# Minibinder design against a bacterial DUF971 domain-containing protein

Target sequence: MIGCKSLQLKRLQRSSPNQISLQWDDGHLGITSLRTLRDACPCAGCKGETVLFQTYVPPPADTEIPGRYVLKGAETIGNYAMRLIWEDGHQEGIYTWEHLRSLCECEECIGRRRWQK

Starting binder: NPLNPNNYFGAVVTELAAFDEWMVEFAPDGYRLYFRIRARRGSRRVEREGFIYSDSVEEIRRILRRIARRARRALQ

Modelled complex:
Amino acid sequence: MIGCKSLQLKRLQRSSPNQISLQWDDGHLGITSLRTLRDACPCAGCKGETVLFQTYVPPPADTEIPGRYVLKGAETIGNYAMRLIWEDGHQEGIYTWEHLRSLCECEECIGRRRWQK
Amino acid sequence: NPLNPNNYFGAVVTELAAFDEWMVEFAPDGYRLYFRIRARRGSRRVEREGFIYSDSVEEIRRILRRIARRARRALQ
Repeated sequence: MIGCKSLQLKRLQRSSPNQISLQWDDGHLGITSLRTLRDACPCAGCKGETVLFQTYVPPPADTEIPGRYVLKGAETIGNYAMRLIWEDGHQEGIYTWEHLRSLCECEECIGRRRWQK
Repeated sequence: NPLNPNNYFGAVVTELAAFDEWMVEFAPDGYRLYFRIRARRGSRRVEREGFIYSDSVEEIRRILRRIARRARRALQ
């Protein structure tokens, strides 16, 4: 299978207080709300996954926490991901470019996910 | 061998995150960064945009940090 090439992000934009837009090198122009981005954090704490012999149960998501949905920054992780840093102090999520692409909420991507016969 | 723009986005986000609106775009050749920022505080506002021609993440970050610092000062 030859179609497995790395996704490359061409443009990243905060287009409103609650949304980012992402243009990919295949020409797709996507959008993702900061709420979706934060709620889809892939870290073990946000997923509630068991680590070793102890299970950590994360607190419920709470939109009343100040800064939970405010992006403070990011760190590059190799050439395949970014760690997102939130104003509430959360910074454990490492978002691969593939994960970011999967979170697109443009009309085309939402339509494809809902399409059934 | 062109630079991989994916190596830069995290660093650029960190320098621009404080602004209400921002955008960065890398040219396909990997040497030109276009940026734009906007912010308001009360009756003050700032808008900045431009190009940075560099193949160094450290240089790009340093230039953006200087731009951001000046923009924040203009909002005070």

All structures here are computed models, and every binding outcome is a prediction drawn from them, not a measurement.

## 1. Positions 8 and 9

Swapping Y to L at position 8 and F to L at position 9, in the binder's first helix, ranks worse than the starting design, which remains the template. Binder Y8 only grazes target T76, and leucine loses that touch. Binder F9 lies against target L9, K10, L12 and W97, while its replacement trades K10 for M82. Neither swap can be blamed alone.

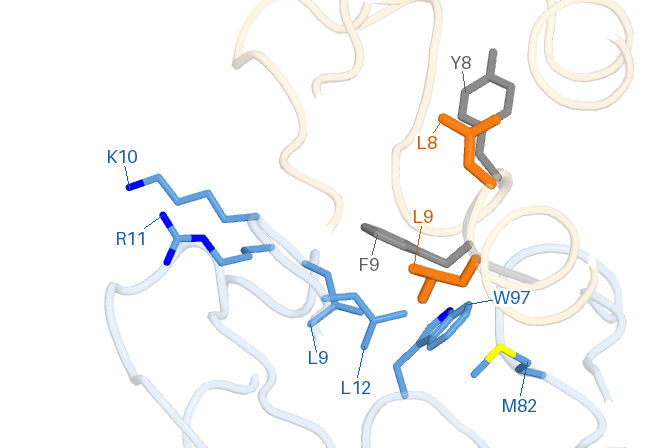
The swaps at binder positions 8 and 9 with target L9, K10, L12, M82 and W97; old side chains are gray, new ones orange and target residues blue. These views use one predicted model apiece and draw its polar contacts as dashes; the text follows the consensus of the predictions, so the two can differ.

## 2. Positions 6 and 9

Predicted binding is weaker with N to S at position 6 and F to Q at position 9. Binder N6 hydrogen-bonds to the backbone of target L7 and L9, and F9 covers a largely hydrophobic patch. The candidate docks differently, with neither new residue holding the target. Either swap could be responsible.

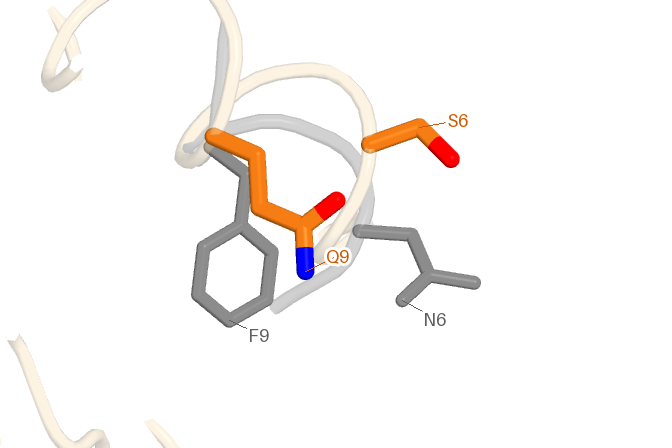
N to S at binder position 6 and F to Q at position 9.

## 3. Position 63

I to F at position 63 brings a large predicted loss. This residue in the binder's second helix has no lasting target contact, yet the candidate cannot be placed reliably. The larger ring may disturb the binder's own fold.

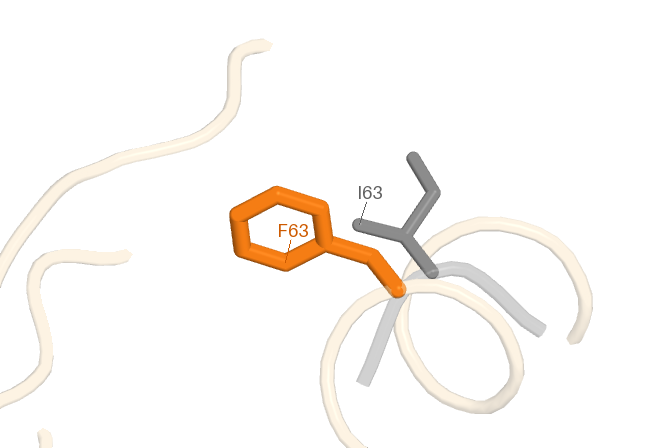
I to F at binder position 63.

## 4. Position 25

E to L at position 25, in the binder's first strand, is predicted to be very harmful. The glutamate rests against target R11, and with leucine no convincing complex emerges. Removing a negative charge beside arginine is a plausible cause.

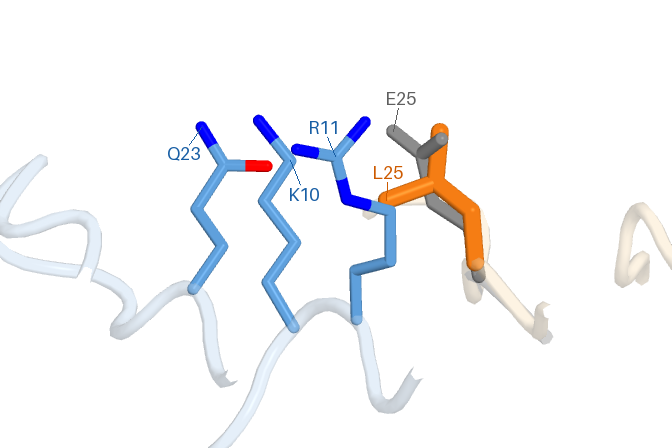
E to L at binder position 25, with target K10, R11 and Q23.

## 5. Position 10

The candidate with G to V at position 10 ranks far worse. This helical glycine lightly brushes target A74, E75, T76 and M82. Valine leaves the binding mode uncertain, probably because its branched side chain is too bulky for the gap.

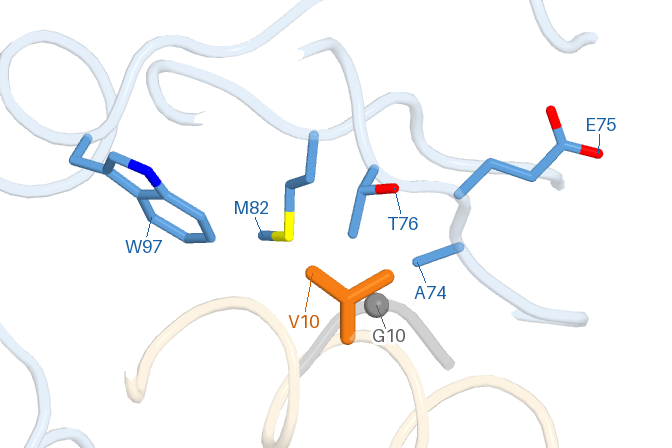
G to V at binder position 10, with target A74, E75, T76, M82 and W97.

## 6. Position 7

N to V at position 7 gives a predicted gain and becomes the template. Valine keeps the backbone hydrogen bond to target T76 and the contact with N79, and adds packing against T76. Binder V13 also reaches target L71. A compact nonpolar group seems to suit the threonine's surface.

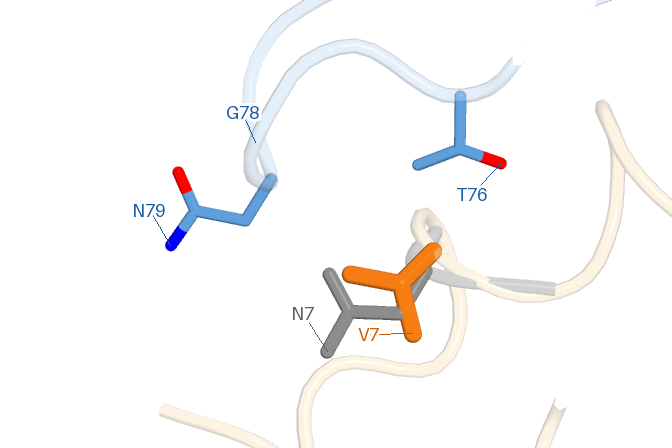
N to V at binder position 7, with target T76, G78 and N79.

## 7. Position 24

Swapping V to I at position 24 is predicted to be harmful. Binder V24 pairs backbone to backbone with target L12 and touches its side chain. Isoleucine loses both interactions as the binder docks another way, suggesting little room for even one extra carbon.

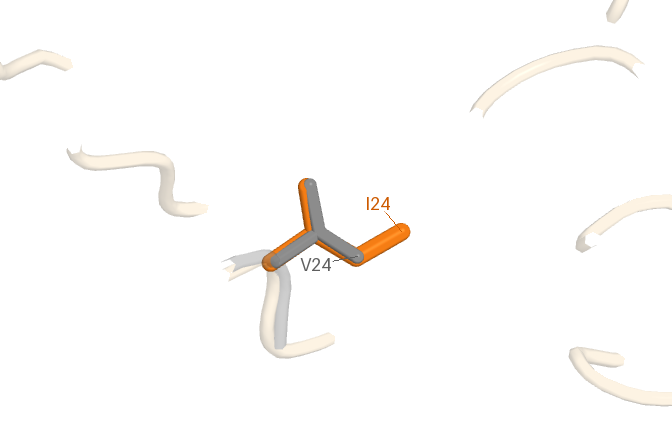
V to I at binder position 24.

## 8. Position 23

With M to E at position 23, predicted binding is much stronger, and this candidate becomes the template. Both residues lie against target R11 and Q13, but glutamate adds a salt bridge to R11, the likely source of the gain. Nearby, binder F19 gains a backbone hydrogen bond to target R14, and binder E21 meets target S15. Binder F9 and V13 give up some packing.

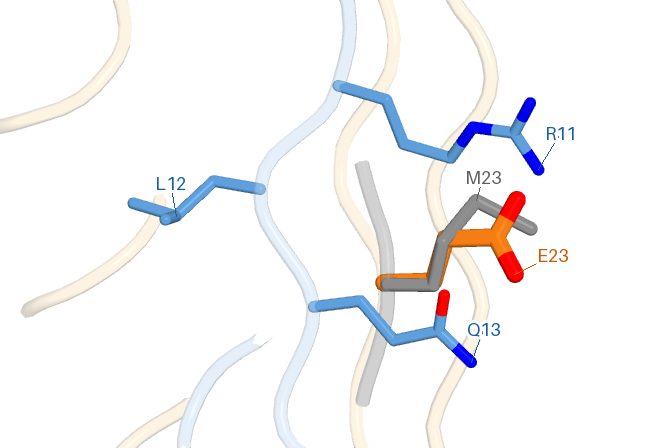
M to E at binder position 23, with target R11, L12 and Q13.

## 9. Positions 10 and 19

Together, G to A at position 10 and F to M at position 19 are predicted to be helpful, and both enter the template. Alanine settles against target A74, E75, T76 and M82, which glycine only skims. In the binder's loop, M19 keeps the backbone hydrogen bond to target R14, while binder V13 loses target A74. A methyl group may fill a gap too small for valine, but neither swap is tested alone.

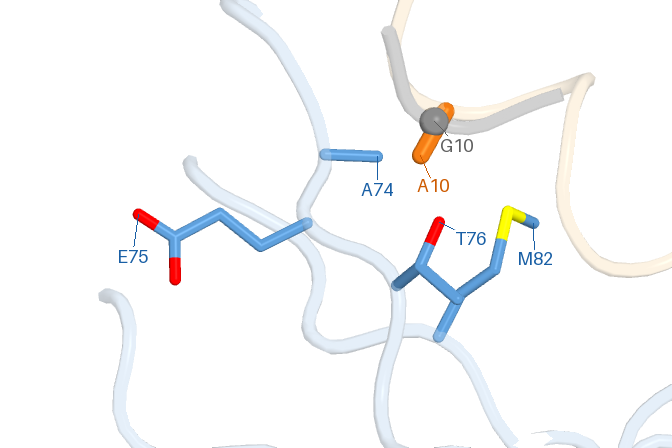
G to A at binder position 10, with target A74, E75, T76 and M82.

## 10. Position 23

A large predicted loss follows E to K at position 23. Lysine still touches target R11 and Q13, but puts a positive charge beside the arginine. Repulsion probably outweighs that packing, even though binder R36 is no longer close to R11.

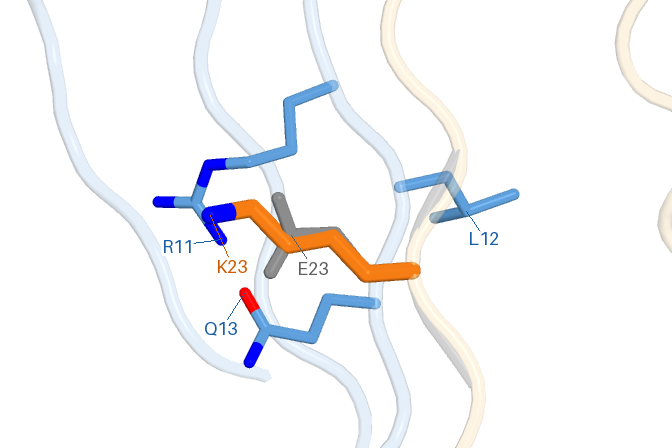
E to K at binder position 23, with target R11, L12 and Q13.

## 11. Position 25

E to D at position 25 is predicted to be harmless but no real advance, so the template stays. Aspartate keeps the contact with target R11 and forms a salt bridge to it, while binder E23 gains a hydrogen bond to target Q13. Given the leucine result, charge seems to matter more than length here.

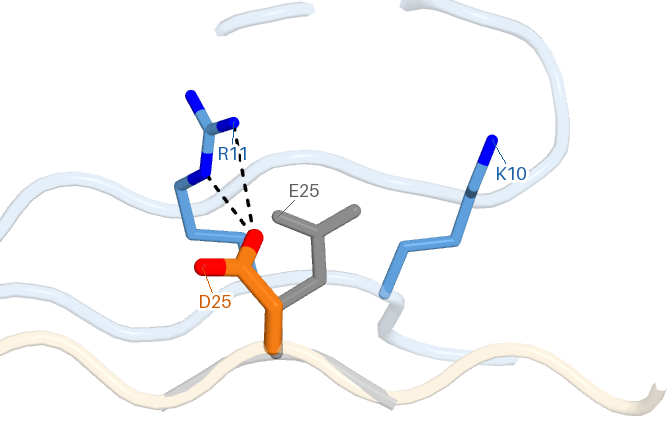
E to D at binder position 25, with target K10 and R11.

## 12. Position 24

V to E at position 24 ranks worse. The binder adopts another orientation and loses the backbone pairing with target L12. Although its neighbors favor acids, this side chain points to the strand's opposite face, where a small nonpolar group appears to fit better.

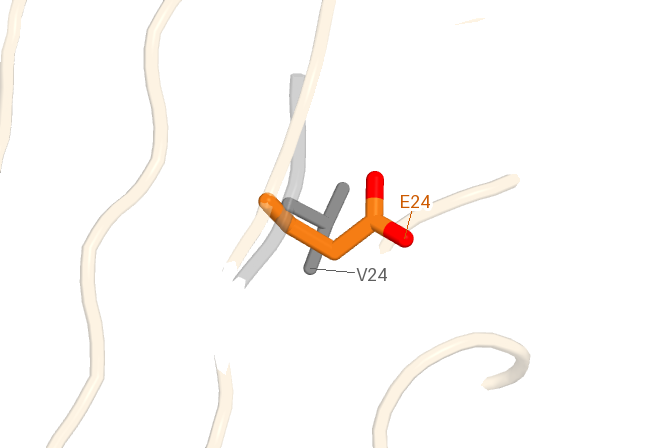
V to E at binder position 24.

## 13. Position 23

Predicted binding is far weaker with E to P at position 23. Contact with target R11 and Q13 disappears, the binder shifts, and its N6 and V7 lose their hydrogen bonds to the target. Proline removes the charge and probably distorts the strand as well.

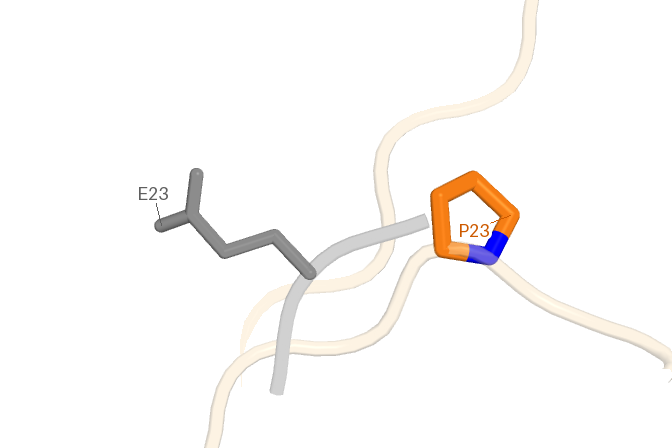
E to P at binder position 23.

## 14. Position 9

Swapping F to E at position 9 is predicted to be very harmful. The template's ring lies across target L9, K10, R11 and L12, whereas glutamate finds no stable contact and the binder docks differently. Despite the two basic residues, this patch apparently needs hydrophobic cover.

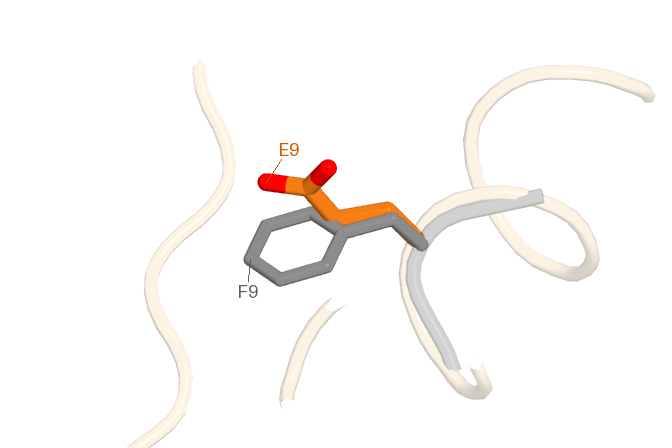
F to E at binder position 9.

## 15. Position 6

N to Y at position 6 gives a predicted loss. Tyrosine retains hydrogen bonds to the backbone of target L7 and L9, still touches W97, and adds packing on L7, Q8 and L9. Binder N4, F9 and V24 also gain interactions. These richer contacts do not explain the result.

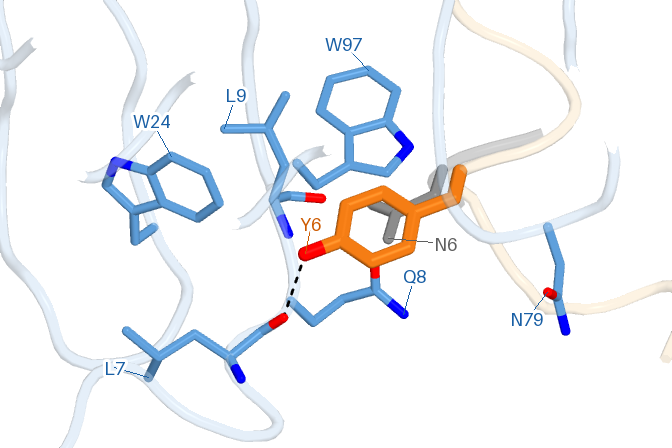
N to Y at binder position 6, with target L7, Q8, L9 and W97.

## 16. Position 23

The candidate with E to Y at position 23 ranks far worse and yields no dependable complex. A bulky neutral ring replaces the acid beside target R11 and Q13, so lost charge, crowding or both may be responsible.

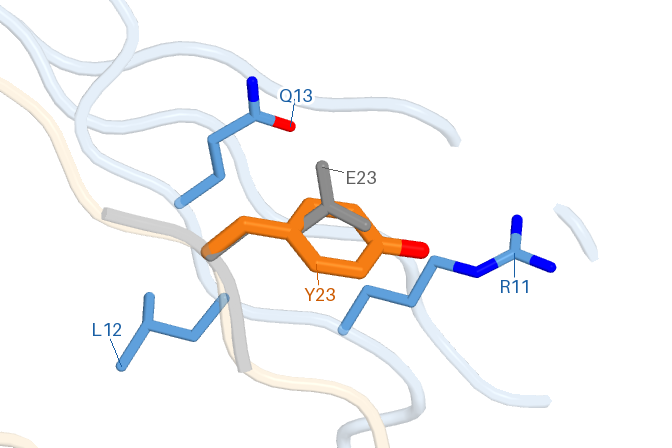
E to Y at binder position 23, with target R11, L12 and Q13.

## 17. Positions 5 and 6

Combining P to Y at position 5 with N to I at position 6 makes predicted binding weaker. Tyrosine leans on target Q8, which proline only grazes. Isoleucine packs against target Y80, A81, M82 and W97 but cannot make asparagine's hydrogen bonds. Binder L3 and N4 gain hydrogen bonds, while V7 and A10 lose interactions with target T76. The helix's start seems to rearrange unfavorably, through either swap or both.

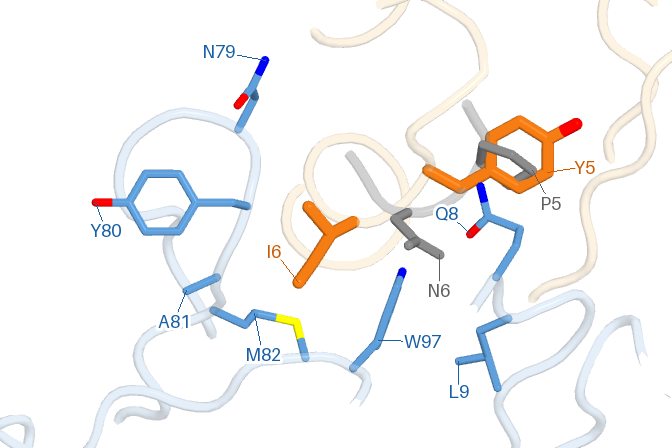
The swaps at binder positions 5 and 6, with target Q8, Y80, A81, M82 and W97.

## 18. Position 21

E to D at position 21 ranks about level with the template and is not kept. Both acids touch target S15, so length appears to matter little at this end of the binder's strand.

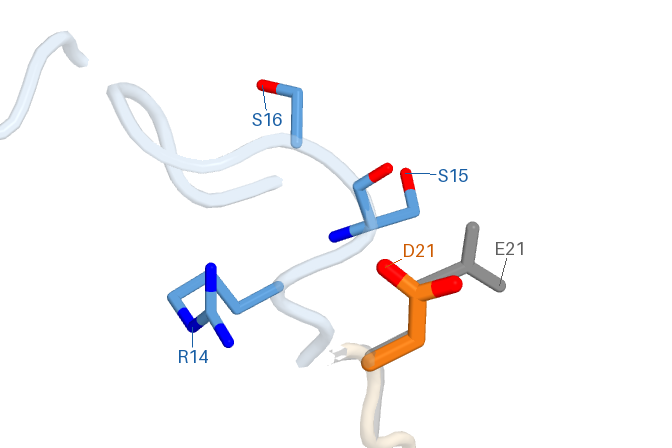
E to D at binder position 21, with target R14, S15 and S16.

## The best design and what the target favors

Candidate 9 is the best overall. It carries N to V at position 7, G to A at position 10, F to M at position 19 and M to E at position 23. Its interface is confidently modeled, and predicted binding is far stronger than at the start.

Final binder: NPLNPNVYFAAVVTELAAMDEWEVEFAPDGYRLYFRIRARRGSRRVEREGFIYSDSVEEIRRILRRIARRARRALQ

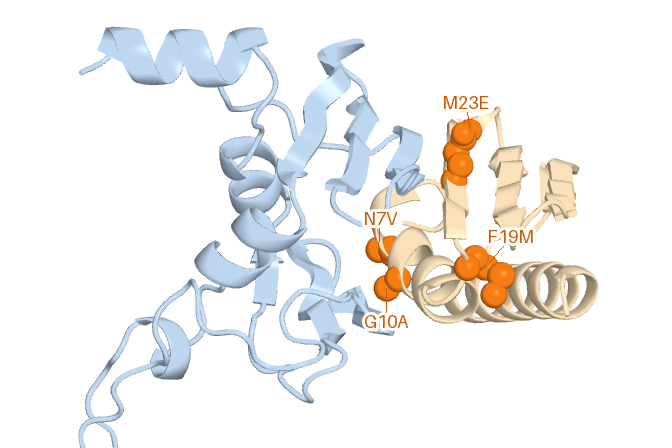
The final complex, with the target pale blue, the binder pale orange and side chains changed from the start as orange spheres.

The predictions favor a binder strand whose W22, V24 and F26 pair through their backbones with target R14, L12 and K10. Valine is preferred at position 24, where isoleucine and glutamate both alter the docking. Beside target R11, acids are favored: glutamate at binder position 23 and either acid at 25. The E23 salt bridge is not evident in the final model, but every replacement tried there ranks far worse.

On the binder's first helix, the models favor asparagine at 6 for the backbone of target L7 and L9, valine at 7 against target T76, and phenylalanine at 9 over target L9 and L12. Position 10 needs a very small side chain, and binder T14 hydrogen-bonds to the backbone of target A74.

The predictions argue against branching at binder position 10, an acid at 9, leucine at 25, and lysine, proline or tyrosine at 23. They also disfavor tyrosine at 6 despite its added contacts, and phenylalanine at 63, away from the interface.